# Mutating a nanobody against the ribonuclease VapC

The starting design was a 113-residue nanobody set against a largely helical face of the bacterial ribonuclease VapC. All structures and outcomes described here were computed, not measured.

Target sequence: MSAEPWFVDTNVLVYIFDDDSPRKQKVARELLDEEADRIVLSTQVLSEFYVTVTRKLARPLSTDRAIEALDALCDLPIHTLGTEVVRLAVRRSARSQVSYWDALIIETALAAGATVLLTEDLQDGQKFGDLRVANPLLGRPT

Starting nanobody: EVQLVESGGGVVQPGGSLRLSCVASRIKRGRIFIAWYRQTPGNQRDWLATIMRRGKAYYADSVKGRFTVSRDNAKNTVYLQMNSLRPEDTALYYCRDIIYDYWGQGTLVTVSS

This is the structural model for those sequences.
Amino acid sequence: MSAEPWFVDTNVLVYIFDDDSPRKQKVARELLDEEADRIVLSTQVLSEFYVTVTRKLARPLSTDRAIEALDALCDLPIHTLGTEVVRLAVRRSARSQVSYWDALIIETALAAGATVLLTEDLQDGQKFGDLRVANPLLGRPT
Amino acid sequence: EVQLVESGGGVVQPGGSLRLSCVASRIKRGRIFIAWYRQTPGNQRDWLATIMRRGKAYYADSVKGRFTVSRDNAKNTVYLQMNSLRPEDTALYYCRDIIYDYWGQGTLVTVSS
Repeated sequence: MSAEPWFVDTNVLVYIFDDDSPRKQKVARELLDEEADRIVLSTQVLSEFYVTVTRKLARPLSTDRAIEALDALCDLPIHTLGTEVVRLAVRRSARSQVSYWDALIIETALAAGATVLLTEDLQDGQKFGDLRVANPLLGRPT
Repeated sequence: EVQLVESGGGVVQPGGSLRLSCVASRIKRGRIFIAWYRQTPGNQRDWLATIMRRGKAYYADSVKGRFTVSRDNAKNTVYLQMNSLRPEDTALYYCRDIIYDYWGQGTLVTVSS
């Protein structure tokens, strides 16, 4: 057993490839360089990554480049979403103000055994059971 | 920032072997996602092999069984072992960090009698 897992959300992952956001890119690249052994992704994150880097960046990646990057990212631990995570996410979103898609990321990170969810979109420091949200652009999580 | 430096190129006869090295500066051990490419004049760079951070390797059909990629994480080095070399293997060989899209300057391999 190495370090406790950190789940990386799509928006943070995408900064690695975003040449138009050099400060955020540097932060995301340093995170990968220094913490790769604890990083976990999911099949949802990989899917969203592909769409985002090919369609939504100011300078989109080519299809070939996005495929190369995706294949390399698959060397990291990838949590496959099962029906149990979906069922938990539906219930979380129904009982709280969290959108279904945010609930899915939260429940996926919990199911992957992560103690930290790295994302820009949720409130830094927010807790969901043993999972803590951290925005890496505000400082390295502890 | 990351710099990649290839070495080990040279002149070798057909059927011979060479071992190329790709050394990365400023990358922590085990975090390098490296691929090897080659280029002949007037052509695009051709992908040859990729080695992942944890050592899983992939090869283009054209080099399977002849080329082997490996890594030494303690030295931040990736190797390309090239066996049974043919004249068509003559090219400039590059290593590339796939995630960050950094390229080395290349090392020349010439296979001729």

Numbering is sequential along each chain, not an antibody scheme, and residues are the binder's unless assigned to the target. CDR3 placed I99 against target F17, A72 and L73, with charged neighbors beside target R65 and E68. CDR1 and CDR2 reached an acidic rim formed by target D33, E34, D37 and D75. Each variant was built on, and compared with, the best design so far, called the template.

## 1. F33L

F33, in CDR1, rested on target A72. With the mutation in place, the binder was predicted to bind about as before. Leucine covered the same alanine, suggesting that the ring was dispensable, although R53 lost its salt bridge to target D37. The template was unchanged.

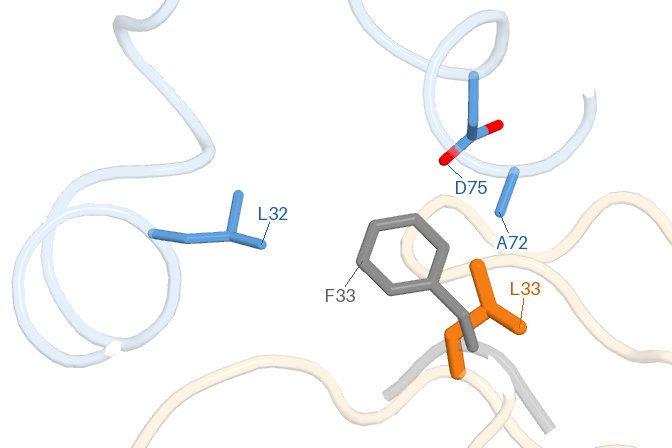
F33L beside target L32, A72 and D75, with the old side chain gray, the new one orange and target residues blue. In every panel, a dashed line is a polar contact in that particular model; the text counts only contacts that most of the models share.

## 2. R96S+I98N+D101E

In CDR3, R96 paired with target E68, I98 lay against that glutamate, and D101 paired with target R65. The model suggested much lower affinity and could not place the variant reliably. Removing a salt bridge and a hydrophobic side chain together may have unseated the loop.

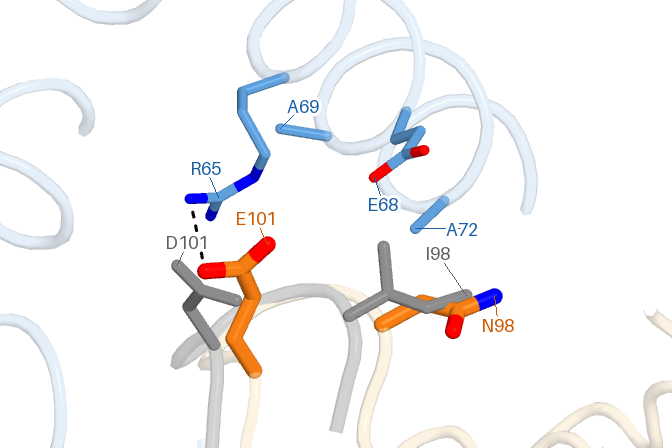
I98N and D101E near target R65, E68, A69 and A72.

## 3. F33Y+R96N+I98A

F33 touched target A72, while R96 and I98 both engaged target E68. Introduced into the template, these mutations produced a large predicted loss of binding, with no dependable pose. The variant again lacked the charge at 96 and the bulk at 98, a plausible common cause, though the tyrosine could have contributed.

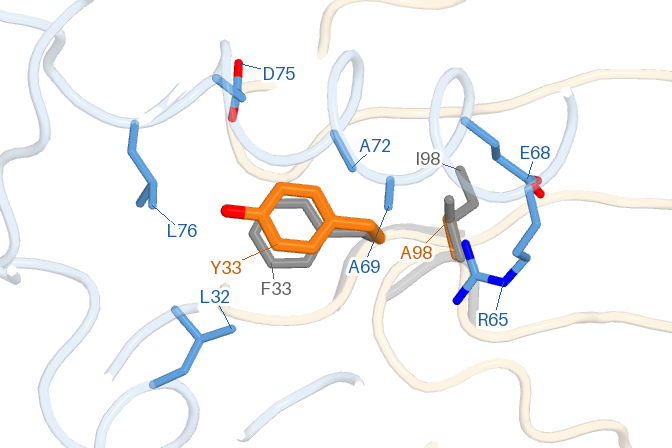
I98A and F33Y with target R65, E68, A72 and D75.

## 4. Y100E+Y102D

Y100 lay against target I16, R29 and D33, hydrogen bonding to the last two, and Y102 also bonded to target R29. The variant behaved in the model as a severely compromised binder without a settled position. Acids might seem good partners for that arginine, but they probably faced repulsion from target D33 while giving up both rings' surface.

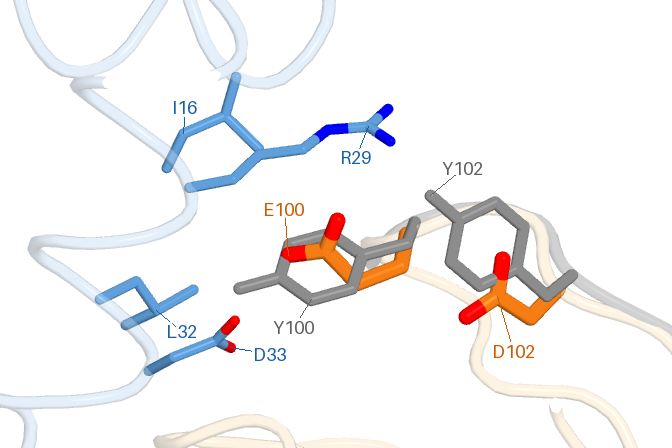
Y100E and Y102D overlaid on the template's pose, near target I16, R29, L32 and D33.

## 5. G30R+I32L+M52T+I99L

G30 and I32 made no consistent contact, M52 lay on target A72 and D75, and I99 occupied the hydrophobic patch around target F17. Bearing all four mutations, the binder was predicted to bind more strongly, and it became the template.

L99 kept the isoleucine's contacts and added target L32. R30 reached target D33, T52 hydrogen bonded to target D75, and the binder's L32 still had no regular partner. Fuller packing and a positive charge near the acidic rim were both plausible contributors, but neither was isolated.

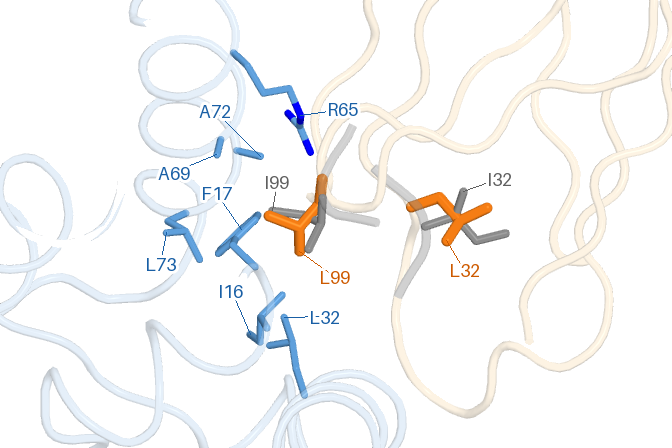
I99L and I32L with target F17, L32, A72 and L73.

## 6. R96N+Y100E

R96 held its salt bridge to target E68, and Y100 covered target I16, R29, L32 and D33. This variant was expected to be far less able to bind, and no convincing pose emerged. Presumably it weakened CDR3 at two points, removing an ion pair and putting an acid beside target D33.

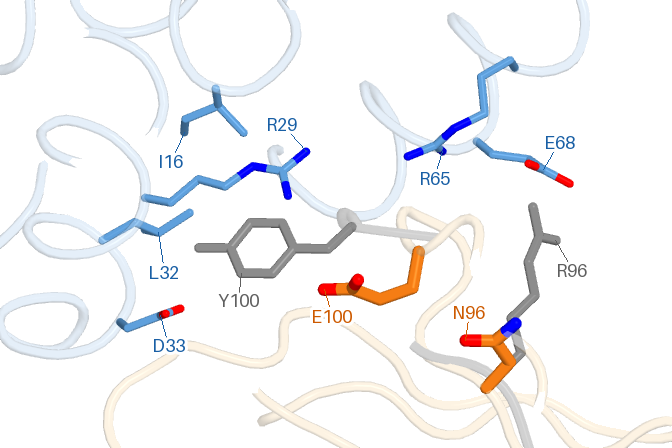
Y100E and R96N overlaid on the template's pose, near target R29, D33, R65 and E68.

## 7. F33L

In the current template, F33 touched target D71, A72 and D75. Once leucine replaced it, the binder was predicted to bind more tightly, and the mutation was kept.

L33 retained target D71 and A72, while T52 and R54 lost hydrogen bonds to target D75, so the contacts did not explain the gain. The same mutation had been neutral in the starting design, which suggested that its value depended on its neighbors.

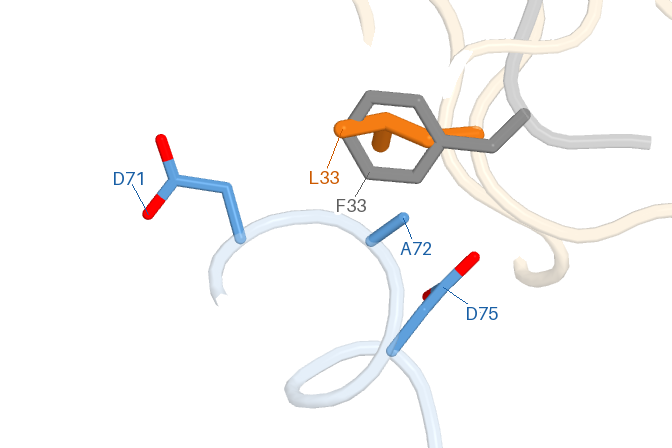
F33L against target D71, A72 and D75.

## 8. R30Y+I98W+Y100S

R30 now formed a salt bridge with target D37, I98 lay on target E68 and A72, and Y100 on target I16, R29 and D33. The model put affinity far below the template's.

The binder shifted, with W98 reaching target I16, F17 and A69, and S100 only grazing target R29. Y30 touched target A36 and D37 without the ion pair, and the binder's R29 and R96 lost their salt bridges too. The bulky tryptophan may have forced the move, helped by the smaller residue at 100.

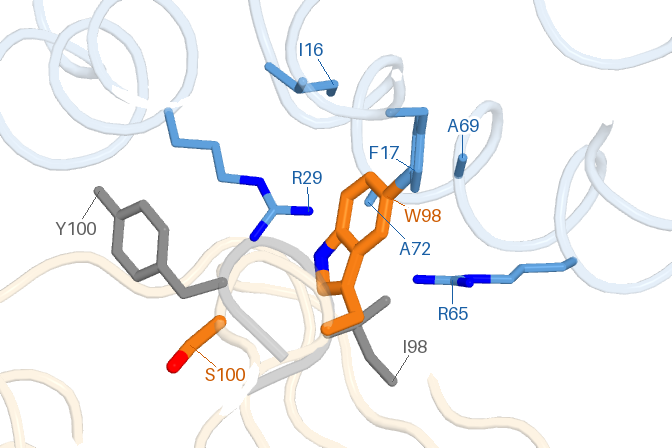
I98W and Y100S near target I16, F17, R29 and A69, with the template overlaid on the variant's pose.

## 9. L32S+T52N+R53K

The binder's L32 had settled against target D75 and L76, T52 brushed target D75, and R53 paired with target D37. Together the mutations produced a predicted loss of binding.

S32 made no lasting contact, N52 remained peripheral, and K53 engaged target D75 without the bridge to target D37. Losing the leucine's hydrophobic packing was one likely cost.

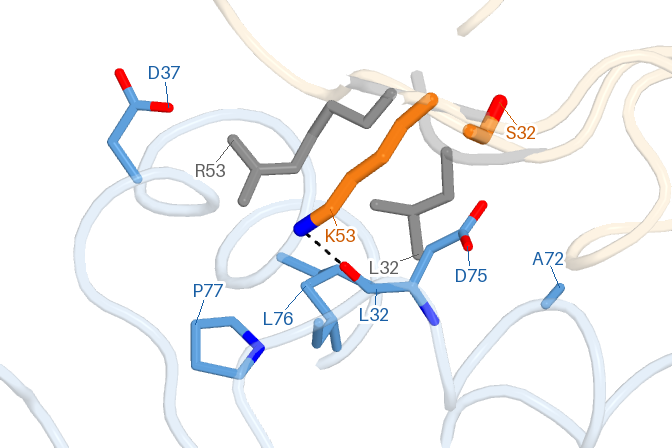
R53K and L32S near target D37, D75 and L76.

## 10. L32H

This mutation changed only the leucine lying on target D75 and L76. The variant behaved as a weaker binder in the prediction. Histidine instead touched target L32 and hydrogen bonded to target D33, which apparently did not repay the loss of an aliphatic side chain against target L76.

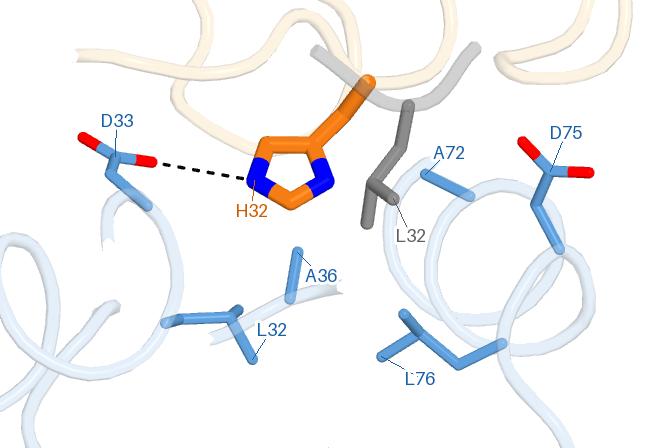
L32H among target L32, D33, D75 and L76.

## 11. R53N+D101E

R53 paired with target D37 and bonded through its backbone to target D75, while D101 lay against target R65. With both mutations, the binder was predicted to bind much less strongly.

N53 kept only the backbone bond. E101 formed a salt bridge with target R65 but also came close to target E68. Repulsion there may have outweighed the new pair, although the two mutations' effects could not be separated.

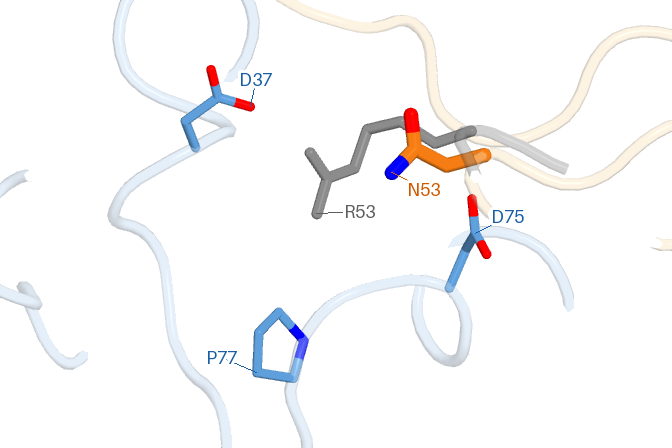
R53N near target D37, D75 and P77.

## 12. R30H+L32E+R53K+L99G

R30 and R53 both paired with target D37, L32 lay on target D75 and L76, and L99 covered target F17, A69, A72 and L73. The variant was expected to be far less able to bind, and its placement was uncertain. Glycine would leave the hydrophobic patch bare, and glutamate at 32 would face target D75; either could have been costly.

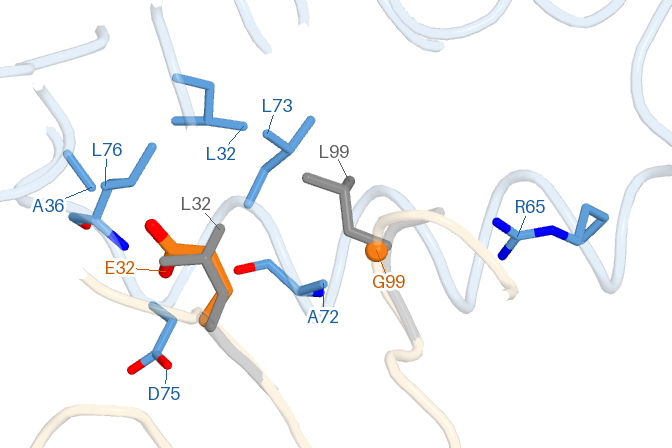
L99G and L32E overlaid on the template's pose, near target A72, L73, D75 and L76.

## 13. R53K

Here the arginine paired with target D37 was changed alone. With lysine there, the binder was predicted to bind about as before, and the template stayed. The salt bridge disappeared while the backbone bond to target D75 survived. That bridge therefore seemed to matter little, which pointed to the other mutations in variants 9, 11 and 12.

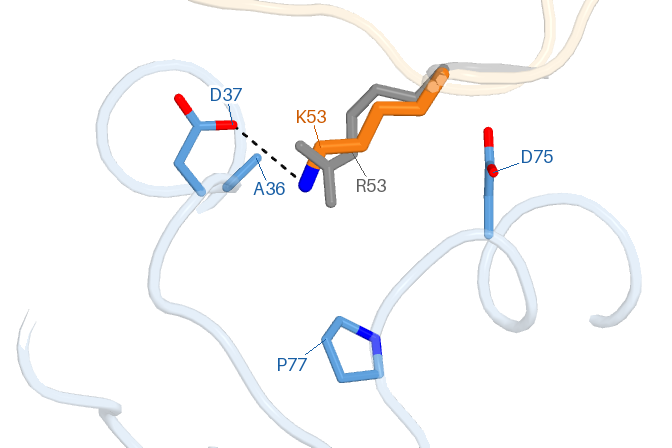
R53K near target A36, D37 and D75.

## 14. R26N+Y100D+D101F+Y102E

R26 had no regular partner, Y100 and Y102 both bonded to target R29, and D101 touched target R65. The model suggested a steep fall in affinity and gave no trustworthy pose. As in variant 4, two acids replaced the tyrosines and were probably unwelcome so near target D33.

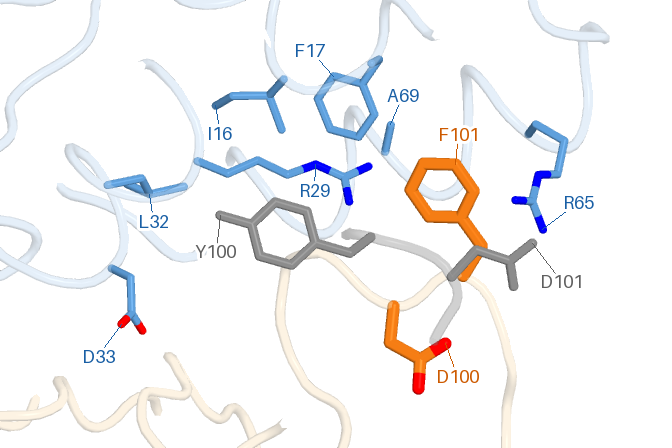
Y100D and D101F with target R29, D33 and R65.

## 15. R29S+Y100L

The binder's R29 formed a salt bridge with target D33, and Y100 touched target I16, R29 and D33. The pair produced a predicted gain in binding and was carried forward.

S29 hydrogen bonded to target D33, and L100 packed against target R29 and D33, with a backbone bond to the arginine. R26 and R31 both gained salt bridges to target D33. The smaller residues may have made room for them, and tyrosine at 100 was evidently not essential.

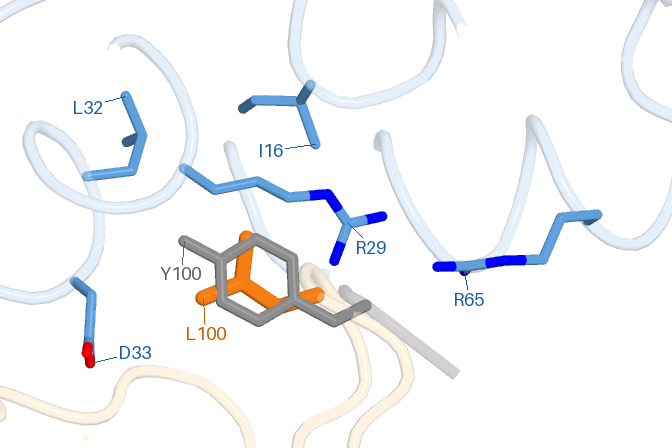
Y100L beside target I16, R29, L32 and D33.

## 16. R31N+L32F+Y102G

R31 paired with target D33, L32 lay on target A36, D75 and L76, and Y102 just reached target R29. The variant was modelled as a much poorer binder.

N31 and G102 made no persistent contacts, and F32 touched target L32, A36 and L76. R30 also lost a backbone bond to target D33. A loosened hold on that aspartate, perhaps worsened by the larger ring, was a reasonable explanation.

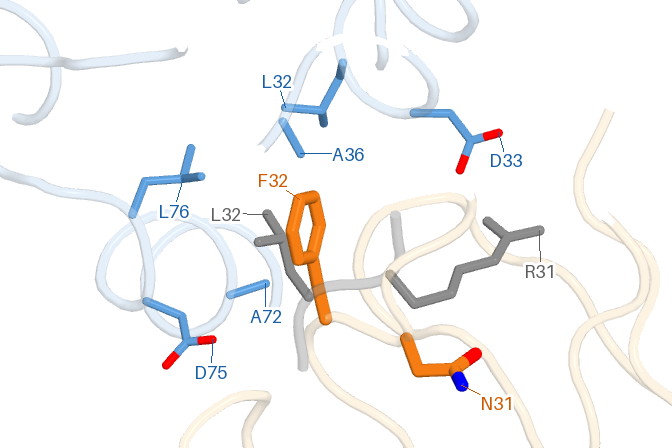
L32F and R31N near target D33, A36 and L76.

## 17. S29P+I34M+R53S

S29 hydrogen bonded to target D33, I34 had no stable target contact, and R53 engaged target D37 and D75. Bearing these mutations, the binder was predicted to bind more strongly, and it became the template.

P29 packed across target D33, E34, A36 and D37, S53 bonded to target D75 through both backbone and side chain, and M34 stayed out of contact. V2 and Y102 gained contacts with target D33, while R26 lost its bridge to it. Proline may have stiffened CDR1 as well as broadening its footprint, though it was not tested alone.

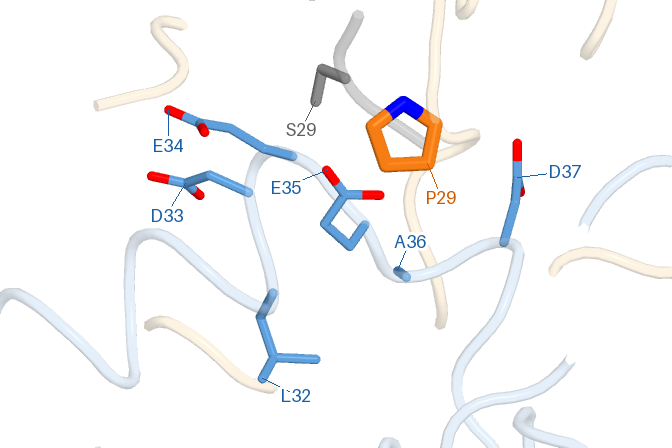
S29P near target D33, E34, A36 and D37, with the template overlaid on the variant's pose.

## 18. R54S+L99Y+L100Y

R54 skimmed target D75, L99 filled the patch of target F17, L32, A69, A72 and L73, and L100 lay on target R29 and L32. This variant was expected to be far less able to bind.

Y99 touched only target A72, and neither S54 nor Y100 held a contact. Since earlier templates had accommodated tyrosine at 100, the likelier problem was a ring too large for position 99.

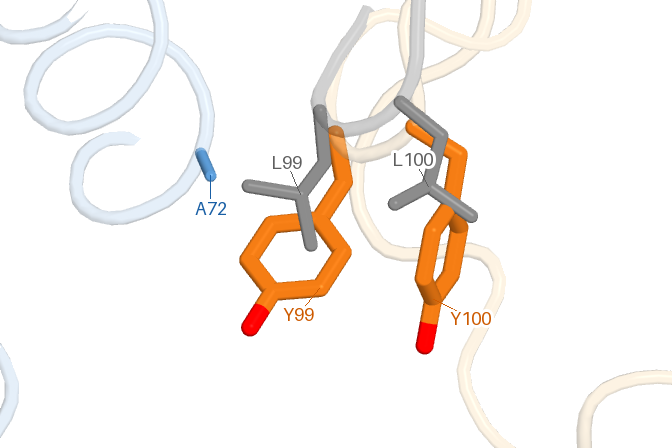
L99Y and L100Y near target A72, with the template overlaid on the variant's pose.

## What this target wants from a binder

The best design was variant 17, which also carried the changes from variants 5, 7 and 15. It had a confidently modelled interface and was predicted to bind far better than the start.

Final nanobody: EVQLVESGGGVVQPGGSLRLSCVASRIKPRRLLMAWYRQTPGNQRDWLATITSRGKAYYADSVKGRFTVSRDNAKNTVYLQMNSLRPEDTALYYCRDILLDYWGQGTLVTVSS

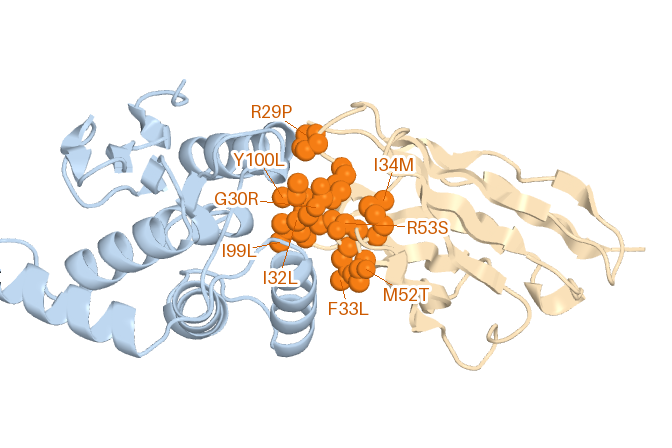
The final complex, with the target pale blue, the binder pale orange and side chains differing from the start as orange spheres.

The predictions favored medium-sized aliphatic side chains at the center: L99 on the patch around target F17 and L73, flanked by I98 and L100, with the binder's L32 on target L76 and L33 on target A72. Around them, they favored arginines facing acids, with R30 at target D37, R31 at target D33 and R96 at target E68. Proline suited position 29, and serine sufficed at 53 to bond with target D75.

The predictions argued against acids at 100 and 102, lengthening D101 to glutamate, polar residues at 32, and large changes of size at 98 or 99. Most of these preferences were inferred from combined mutations; only positions 32, 33 and 53 were changed alone.